# Reshaping a minibinder along the loops of a thioesterase

A tyrosine sits in a surface loop of acyl-CoA thioesterase from Paenibacillus, at one end of a site that mixes hydrophobic, polar and charged side chains. A 63-residue minibinder was modelled against this site and changed step by step, each time starting from the best design so far, the incumbent. The structures and binding effects all came from a prediction model, so they are plausible guesses rather than measurements.

Target sequence: MSNETIKYNVSIAPRFEDMDAYGIIHHSRYLIYAEEAKLAFMKDPKFFATDVAAAYDKFLVTEVNIKYIRSVKYFANTLLDIELQFSIENEVKIRFDFAIYQNKSVACRGYSIHVVTDHDNRLRLELPVSLKNRYQELISQGERS

Starting binder: GPEVLLELIREIAAEYASSVAEYEAVPPGSERAQFLAQLIAFDQRLLPRMRRDYRRMKRAAAQ

A model of the two together, with the target as the first chain:
Amino acid sequence: MSNETIKYNVSIAPRFEDMDAYGIIHHSRYLIYAEEAKLAFMKDPKFFATDVAAAYDKFLVTEVNIKYIRSVKYFANTLLDIELQFSIENEVKIRFDFAIYQNKSVACRGYSIHVVTDHDNRLRLELPVSLKNRYQELISQGERS
Amino acid sequence: GPEVLLELIREIAAEYASSVAEYEAVPPGSERAQFLAQLIAFDQRLLPRMRRDYRRMKRAAAQ
């Protein structure tokens, strides 16, 4: 069984207010950067149609794990590179694995697990068929290359 | 408090040592070496400031 994930990369520029008095990015900001990367991925038409992006707003995060590895020192024109991997764990759960880098130096790694709930907030709602079908298409394309 | 700052100092000092070690291992003048030089310079300015702040906090707590 291969590691079947869809890879996505995005760069973001942290803002002045993200740093502390020493010029170090607050580690709490990393989860925000990761969420920005997830949203960018879900809204990218190369990967998903617009209606799938809208559905992502309804996903409930049920687990987050993050390990802080190295601080980010703020320079003028600092960019953070975010590597994101998307996978479907089962009929109800999606997973993002993420890593955030400053110029190839890893700052943190982690993951998040998300579920779709229905109007009544039941946790076992199946993922949208369009999302599951598109995931399988993207995985199949990666295997052909 | 001062114990939180001390832990941060230890973390930054370890990162500094790691940056110096990698700087010595990469090709001189490479893009990686240039970035590491920026990190090293940053930490060389930062660590004395952090240590000074820590000493001030420790003195204030002892009064």

At the start, binder residues L5, L46, R49, M50 and D53 surrounded that tyrosine, the target's Y22. The binder's first helix placed I12 against target I24, E15 against target R70, S71 and K73, and S19 beside target R70. Its second helix ran past the target's K73 and F75 to Q102, N103 and S105.

## Step 1: F35->N, R49->I, M50->L

Together, F35->N, R49->I and M50->L in the second helix were predicted to be very harmful. F35 had rested on the target's Q102 and N103. R49 and M50 had flanked target Y22, with R49 also donating a hydrogen bond to the backbone of target A21, which an isoleucine side chain cannot do. The variant could not be placed reliably, leaving its contacts unknown.

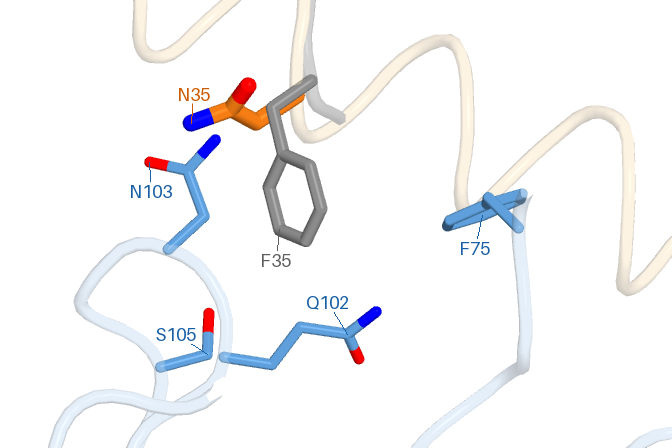
F35->N overlaid on the earlier pose near target Q102 and N103, with the old side chain gray, the new one orange and target residues blue. These views use one predicted model apiece and draw its polar contacts as dashes; the text follows the consensus of the predictions, so the two can differ.

## Step 2: I12->Y, E15->Y

The first-helix replacements I12->Y and E15->Y were predicted to do great harm, and no dependable pose emerged. I12 had touched target I24, while E15 had hydrogen-bonded to target S71 and formed a salt bridge with target K73. Tyrosines added bulk and removed the charge, either of which may have mattered.

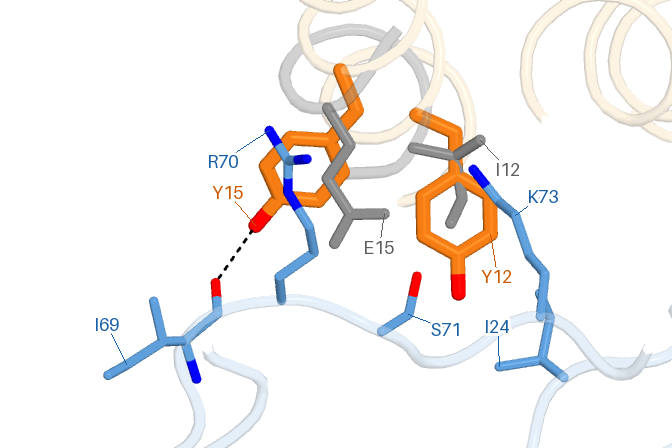
E15->Y and I12->Y beside target I24, R70, S71 and K73.

## Step 3: R32->A, F42->E

Pairing R32->A with F42->E was severely harmful in the prediction. Alanine could not supply R32's hydrogen bonds to the target's N103 backbone and S105. Glutamate put a charge where F42's ring had covered target G23, K73 and F75, perhaps a costly place to shed water, though the variant's pose was too uncertain to tell.

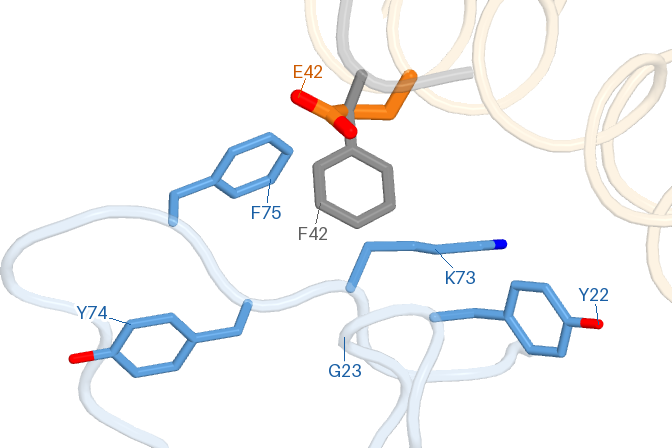
F42->E among target G23, K73 and F75.

## Step 4: I12->F, E15->L, D43->E

The model predicted I12->F, E15->L and D43->E to be strongly harmful and settled on no clear arrangement. Both original acids had paired with target K73. Leucine could not do so, the longer glutamate may have misplaced the remaining charge, and phenylalanine may have crowded target I24.

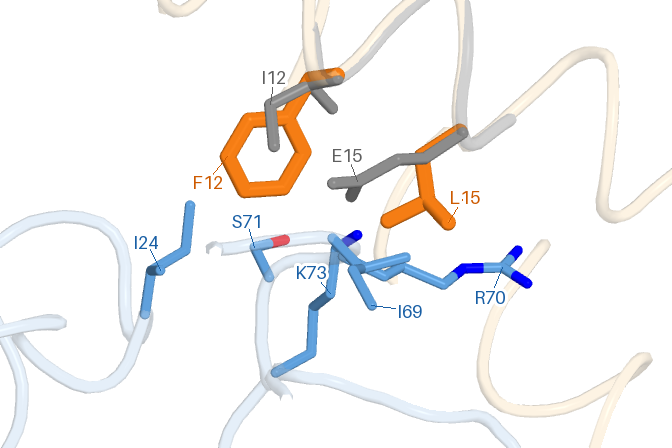
E15->L and I12->F overlaid on the earlier pose, near target I24, S71 and K73.

## Step 5: S18->E, S19->D, F35->E

The replacements S18->E, S19->D and F35->E were predicted to be helpful, and this design became the incumbent. S18 had only grazed target R70 and S19 had hydrogen-bonded to it; both new acids formed salt bridges with it. On the second helix, E35 lay against target N103 and K104, making a backbone hydrogen bond to the former and a salt bridge with the latter.

Nearby, binder E31 also paired with target K104, binder Q38 hydrogen-bonded to target N103, and binder L39 shifted from target K73 to Q102. The binder lost I12's packing against target I24 and E15's backbone hydrogen bond to target R70. Matching acids to basic side chains probably outweighed those losses, although no replacement was tested alone.

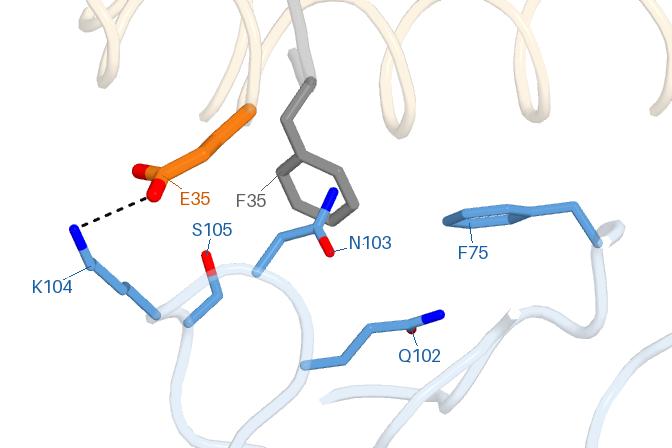
F35->E beside target Q102, N103 and K104.

## Step 6: L8->E, I12->T, E15->R

Next came L8->E, I12->T and E15->R, predicted to be highly harmful. L8 and I12 had made only glancing contact in the incumbent, whereas E15 had engaged the target's R70, S71 and K73. An arginine there might be repelled by those basic neighbors, but there was no trustworthy pose to check.

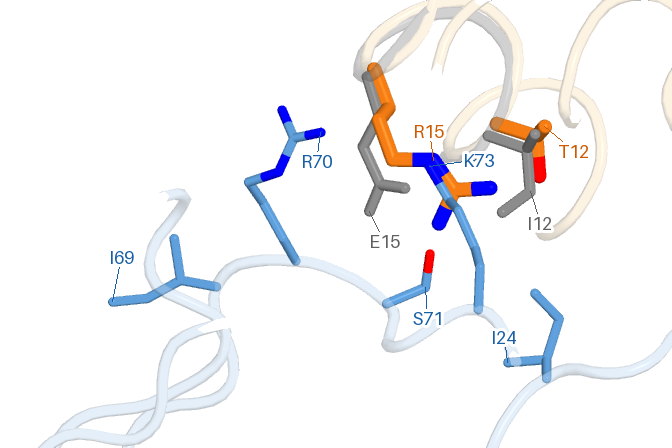
E15->R and I12->T overlaid on the earlier pose, near target I24, R70 and K73.

## Step 7: L8->R, Q44->E

Combining L8->R with Q44->E was predicted to be helpful, and both were carried forward. Where leucine had just brushed target Y22, the long, positive arginine reached target D20 and formed a salt bridge. Binder position 44 had no lasting target contact before or after. The new bridge was the likelier explanation, though an indirect contribution from E44 remained possible.

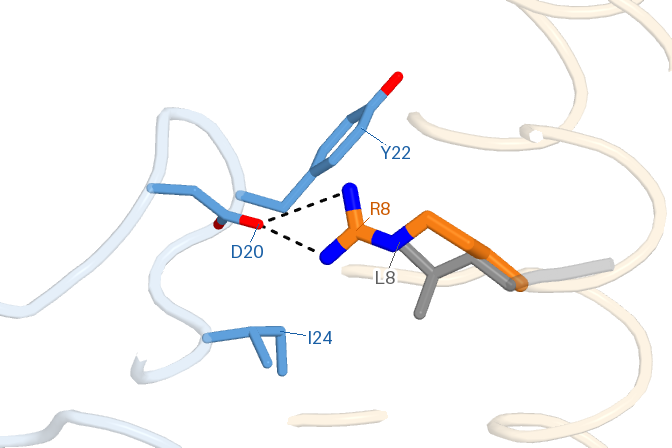
L8->R with target D20, Y22 and I24.

## Step 8: E15->I, D53->K

With E15->I and D53->K, the predicted effect was very harmful, and the binder's placement became uncertain. Isoleucine offered nothing to replace E15's polar bonds with target S71 and K73. Lysine reversed the charge of a second-helix aspartate that had hydrogen-bonded to target Y22.

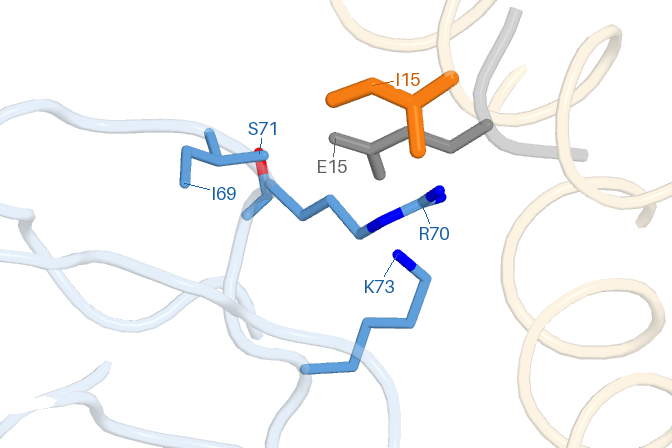
E15->I facing target R70, S71 and K73.

## Step 9: D19->V, Q38->E, L39->D

As a set, D19->V, Q38->E and L39->D were predicted to be markedly harmful. V19 lost the salt bridge to target R70, and E38 kept little of Q38's contact with target F75 and no hydrogen bond to N103. D39 traded packing on target Q102 and N103 for salt bridges with R70 and K73, but binder E15, E18 and E31 lost theirs. The new acid may have competed for partners already taken.

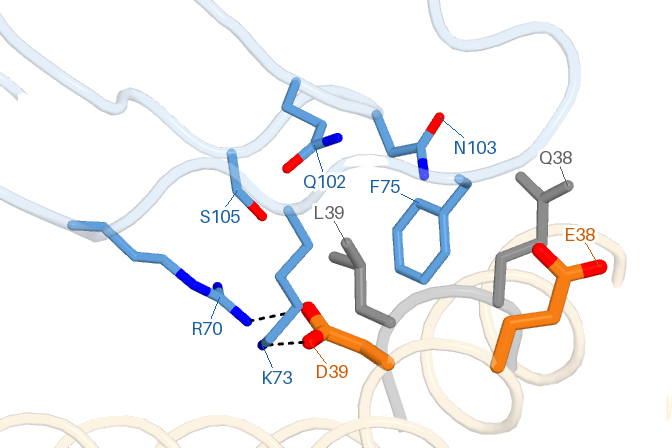
L39->D and Q38->E near target R70, K73, F75 and N103.

## Step 10: E35->Q, F42->M, D53->E

The prediction for E35->Q, F42->M and D53->E was one of substantial harm. Neutral Q35 preserved the packing and backbone hydrogen bond, but target K104 lost its salt bridges to binder positions 31 and 35. M42 touched only K73 of the target, where the flat ring had also covered G23, I24 and F75. E53 scarcely met target Y22. Renewed contact between binder I12 and target I24 did not compensate.

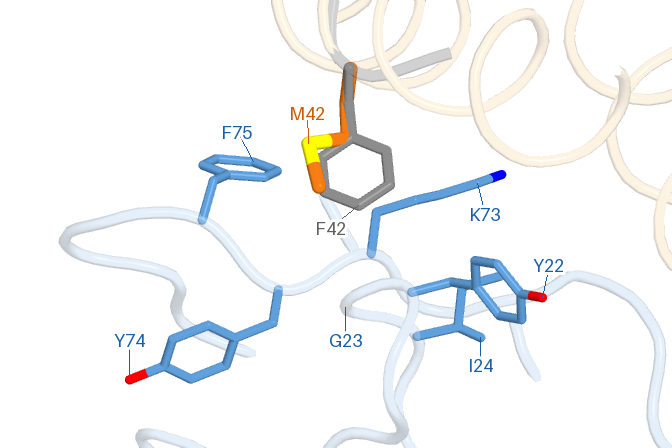
F42->M among target G23, I24, K73 and F75.

## Step 11: E15->N, D53->W

Introducing E15->N and D53->W was predicted to be very harmful. The shorter, uncharged N15 still leaned on target R70 but lost the bonds to S71 and K73. W53 both packed against and hydrogen-bonded to target Y22, while binder R49 came off that ring and binder R32 lost its bond to target S105. The losses at position 15 were a plausible cause, though tryptophan's bulk may have contributed.

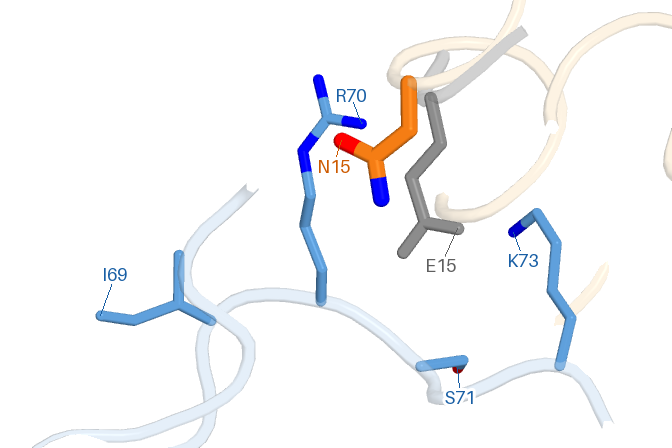
E15->N next to target R70, S71 and K73.

## Step 12: I12->L, L46->A

The model predicted I12->L and L46->A to be helpful, giving a new incumbent. L12 settled against target I24, which I12 had only skimmed, perhaps because leucine branches farther from the backbone. The small A46 gave up L46's packing on target Y22 and I24. Binder F42 also stopped packing on target F75, as did binder D43 on target K73, so the contacts did not fully explain the gain.

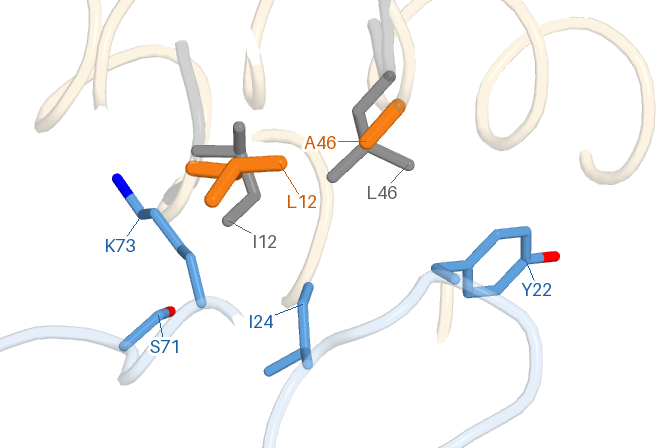
I12->L and L46->A beside target Y22 and I24.

## Step 13: L5->A, R8->M, E15->K

Along the first helix, L5->A, R8->M and E15->K were predicted to be severely harmful. Alanine shortened a side chain that had rested on target Y22, methionine removed the charge that had paired with target D20, and lysine put a positive charge where E15 had met target K73. No reliable complex resulted.

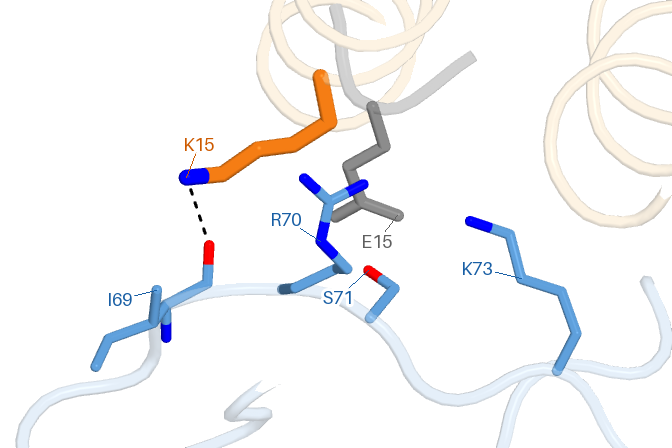
E15->K near target R70, S71 and K73.

## Step 14: R8->G, E35->Q, Q38->K

The combination of R8->G, E35->Q and Q38->K was computed to be strongly harmful and left the pose unresolved. It removed charged partners of target D20 and K104, and put lysine where Q38 had met target F75 and N103. Glycine may also have loosened the first helix.

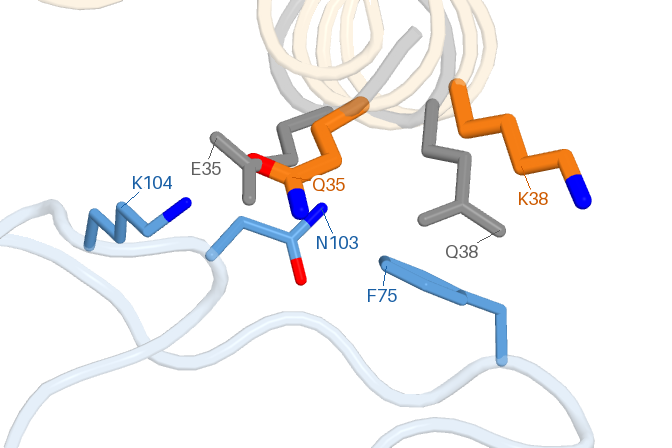
E35->Q and Q38->K overlaid on the earlier pose, near target F75, N103 and K104.

## Step 15: L39->D, R51->V

For L39->D with R51->V, the model predicted great harm and found no convincing placement. L39 had nestled against target F75, Q102 and N103, while R51 had no consistent target contact. A short acid probably suited that niche poorly, although valine could also have weakened the helix.

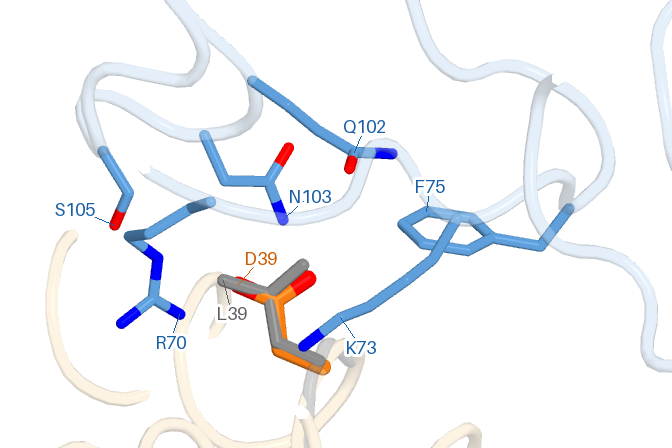
L39->D overlaid on the earlier pose, among target F75, Q102 and N103.

## Step 16: D19->V, E35->Q, L39->D

Taken together, D19->V, E35->Q and L39->D were predicted to be highly harmful. V19 and Q35 gave up salt bridges with target R70 and K104, respectively. D39 paired with target K73 while binder E15 lost that partner, again suggesting competition. Binder R32 also ended up near the like charge of target R70.

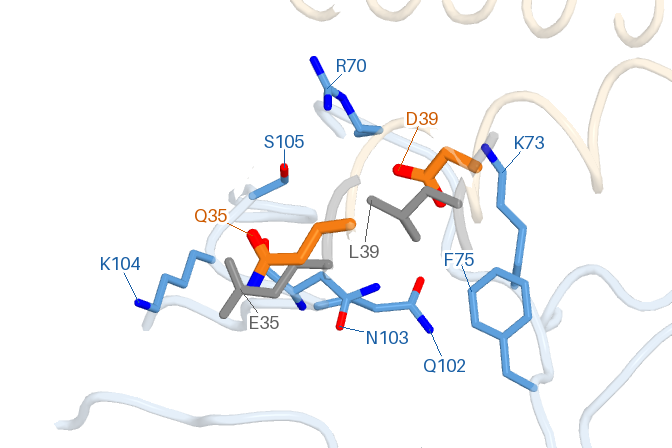
L39->D and E35->Q with target R70, K73, N103 and K104.

## Step 17: L12->R, E18->D, D19->P

The replacements L12->R, E18->D and D19->P were predicted to be very harmful, with no well-defined pose. Arginine brought charge to a hydrophobic contact with target I24. Of the acids that had paired with target R70, one was shortened and the other became proline, which may have distorted the helix.

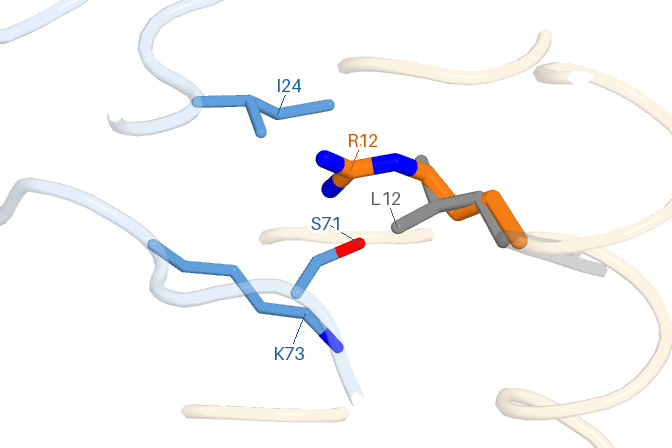
L12->R overlaid on the earlier pose, near target I24, S71 and K73.

## Step 18: L12->V, Q38->Y, M50->T

A large harmful effect was predicted for L12->V, Q38->Y and M50->T. The shorter valine and threonine might not reach target I24 and Y22, and tyrosine might not fit where Q38 had met target F75 and N103. Without a credible pose, these remained guesses.

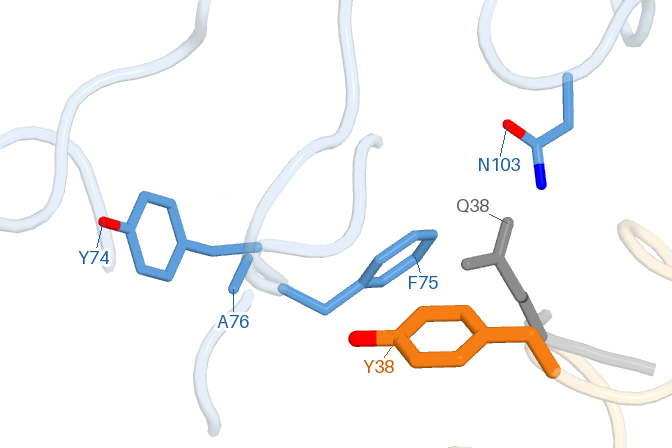
Q38->Y overlaid on the earlier pose, beside target Y74, F75 and N103.

## Step 19: R32->K, D43->P

In the second helix, R32->K and D43->P were predicted to be strongly harmful. Lysine kept the charge but lost arginine's hydrogen bonds to target N103 and S105. Proline lost the salt bridge to target K73 and may have bent the helix. Binder L12 also slipped off target I24.

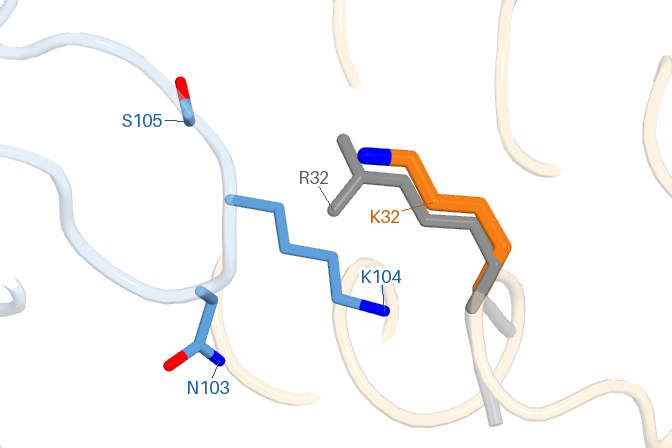
R32->K near target N103, K104 and S105.

## The resulting design

The best design came from step 12 and carried L8->R, I12->L, S18->E, S19->D, F35->E, Q44->E and L46->A. It was predicted to be far better than the start, with a confidently modelled interface.

Final binder: GPEVLLERIRELAAEYAEDVAEYEAVPPGSERAQELAQLIAFDERALPRMRRDYRRMKRAAAQ

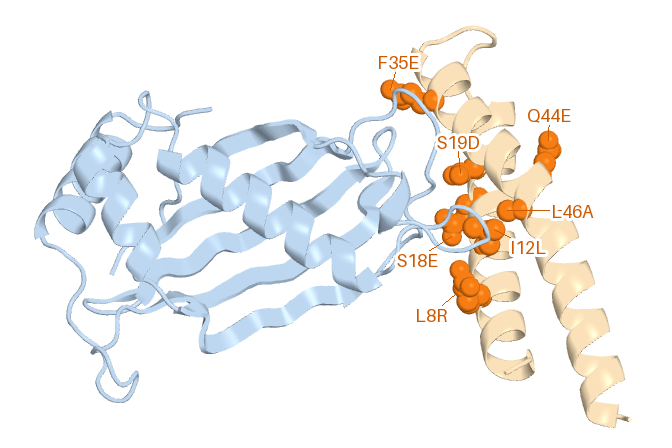
The whole final complex, with the target pale blue, the binder pale orange and side chains that differ from the start as orange spheres.

## What this target wants from a binder

The predictions favored acids facing the target's basic residues: binder E18 and D19 at R70, binder E15 and D43 at K73, and binder E31 and E35 at K104. The target's D20 took the opposite charge, from binder R8. Binder E15 looked especially valuable because it also hydrogen-bonded to the side chain and backbone of target S71. Every variant that replaced it fared far worse, although each carried other replacements too.

Around those charges, the favored design used hydrophobic side chains: L5 and M50 on target Y22, L12 on target I24, L39 against target F75, Q102 and N103, and the F42 ring over target G23, I24 and K73. Hydrogen bonds came from binder R32 and Q38 around target N103, and from binder R49 and D53 at target A21 and Y22. Alanine sufficed at binder position 46, at least alongside L12.

Because replacements always came in groups, the warnings apply to combinations. The predictions disfavored those that removed the paired acids, put aspartate at binder position 39, placed an aromatic, polar or smaller residue at 12, gave up the ring at 42, or introduced proline or glycine into a helix. New salt bridges accompanied predicted gains when the existing ones stayed intact.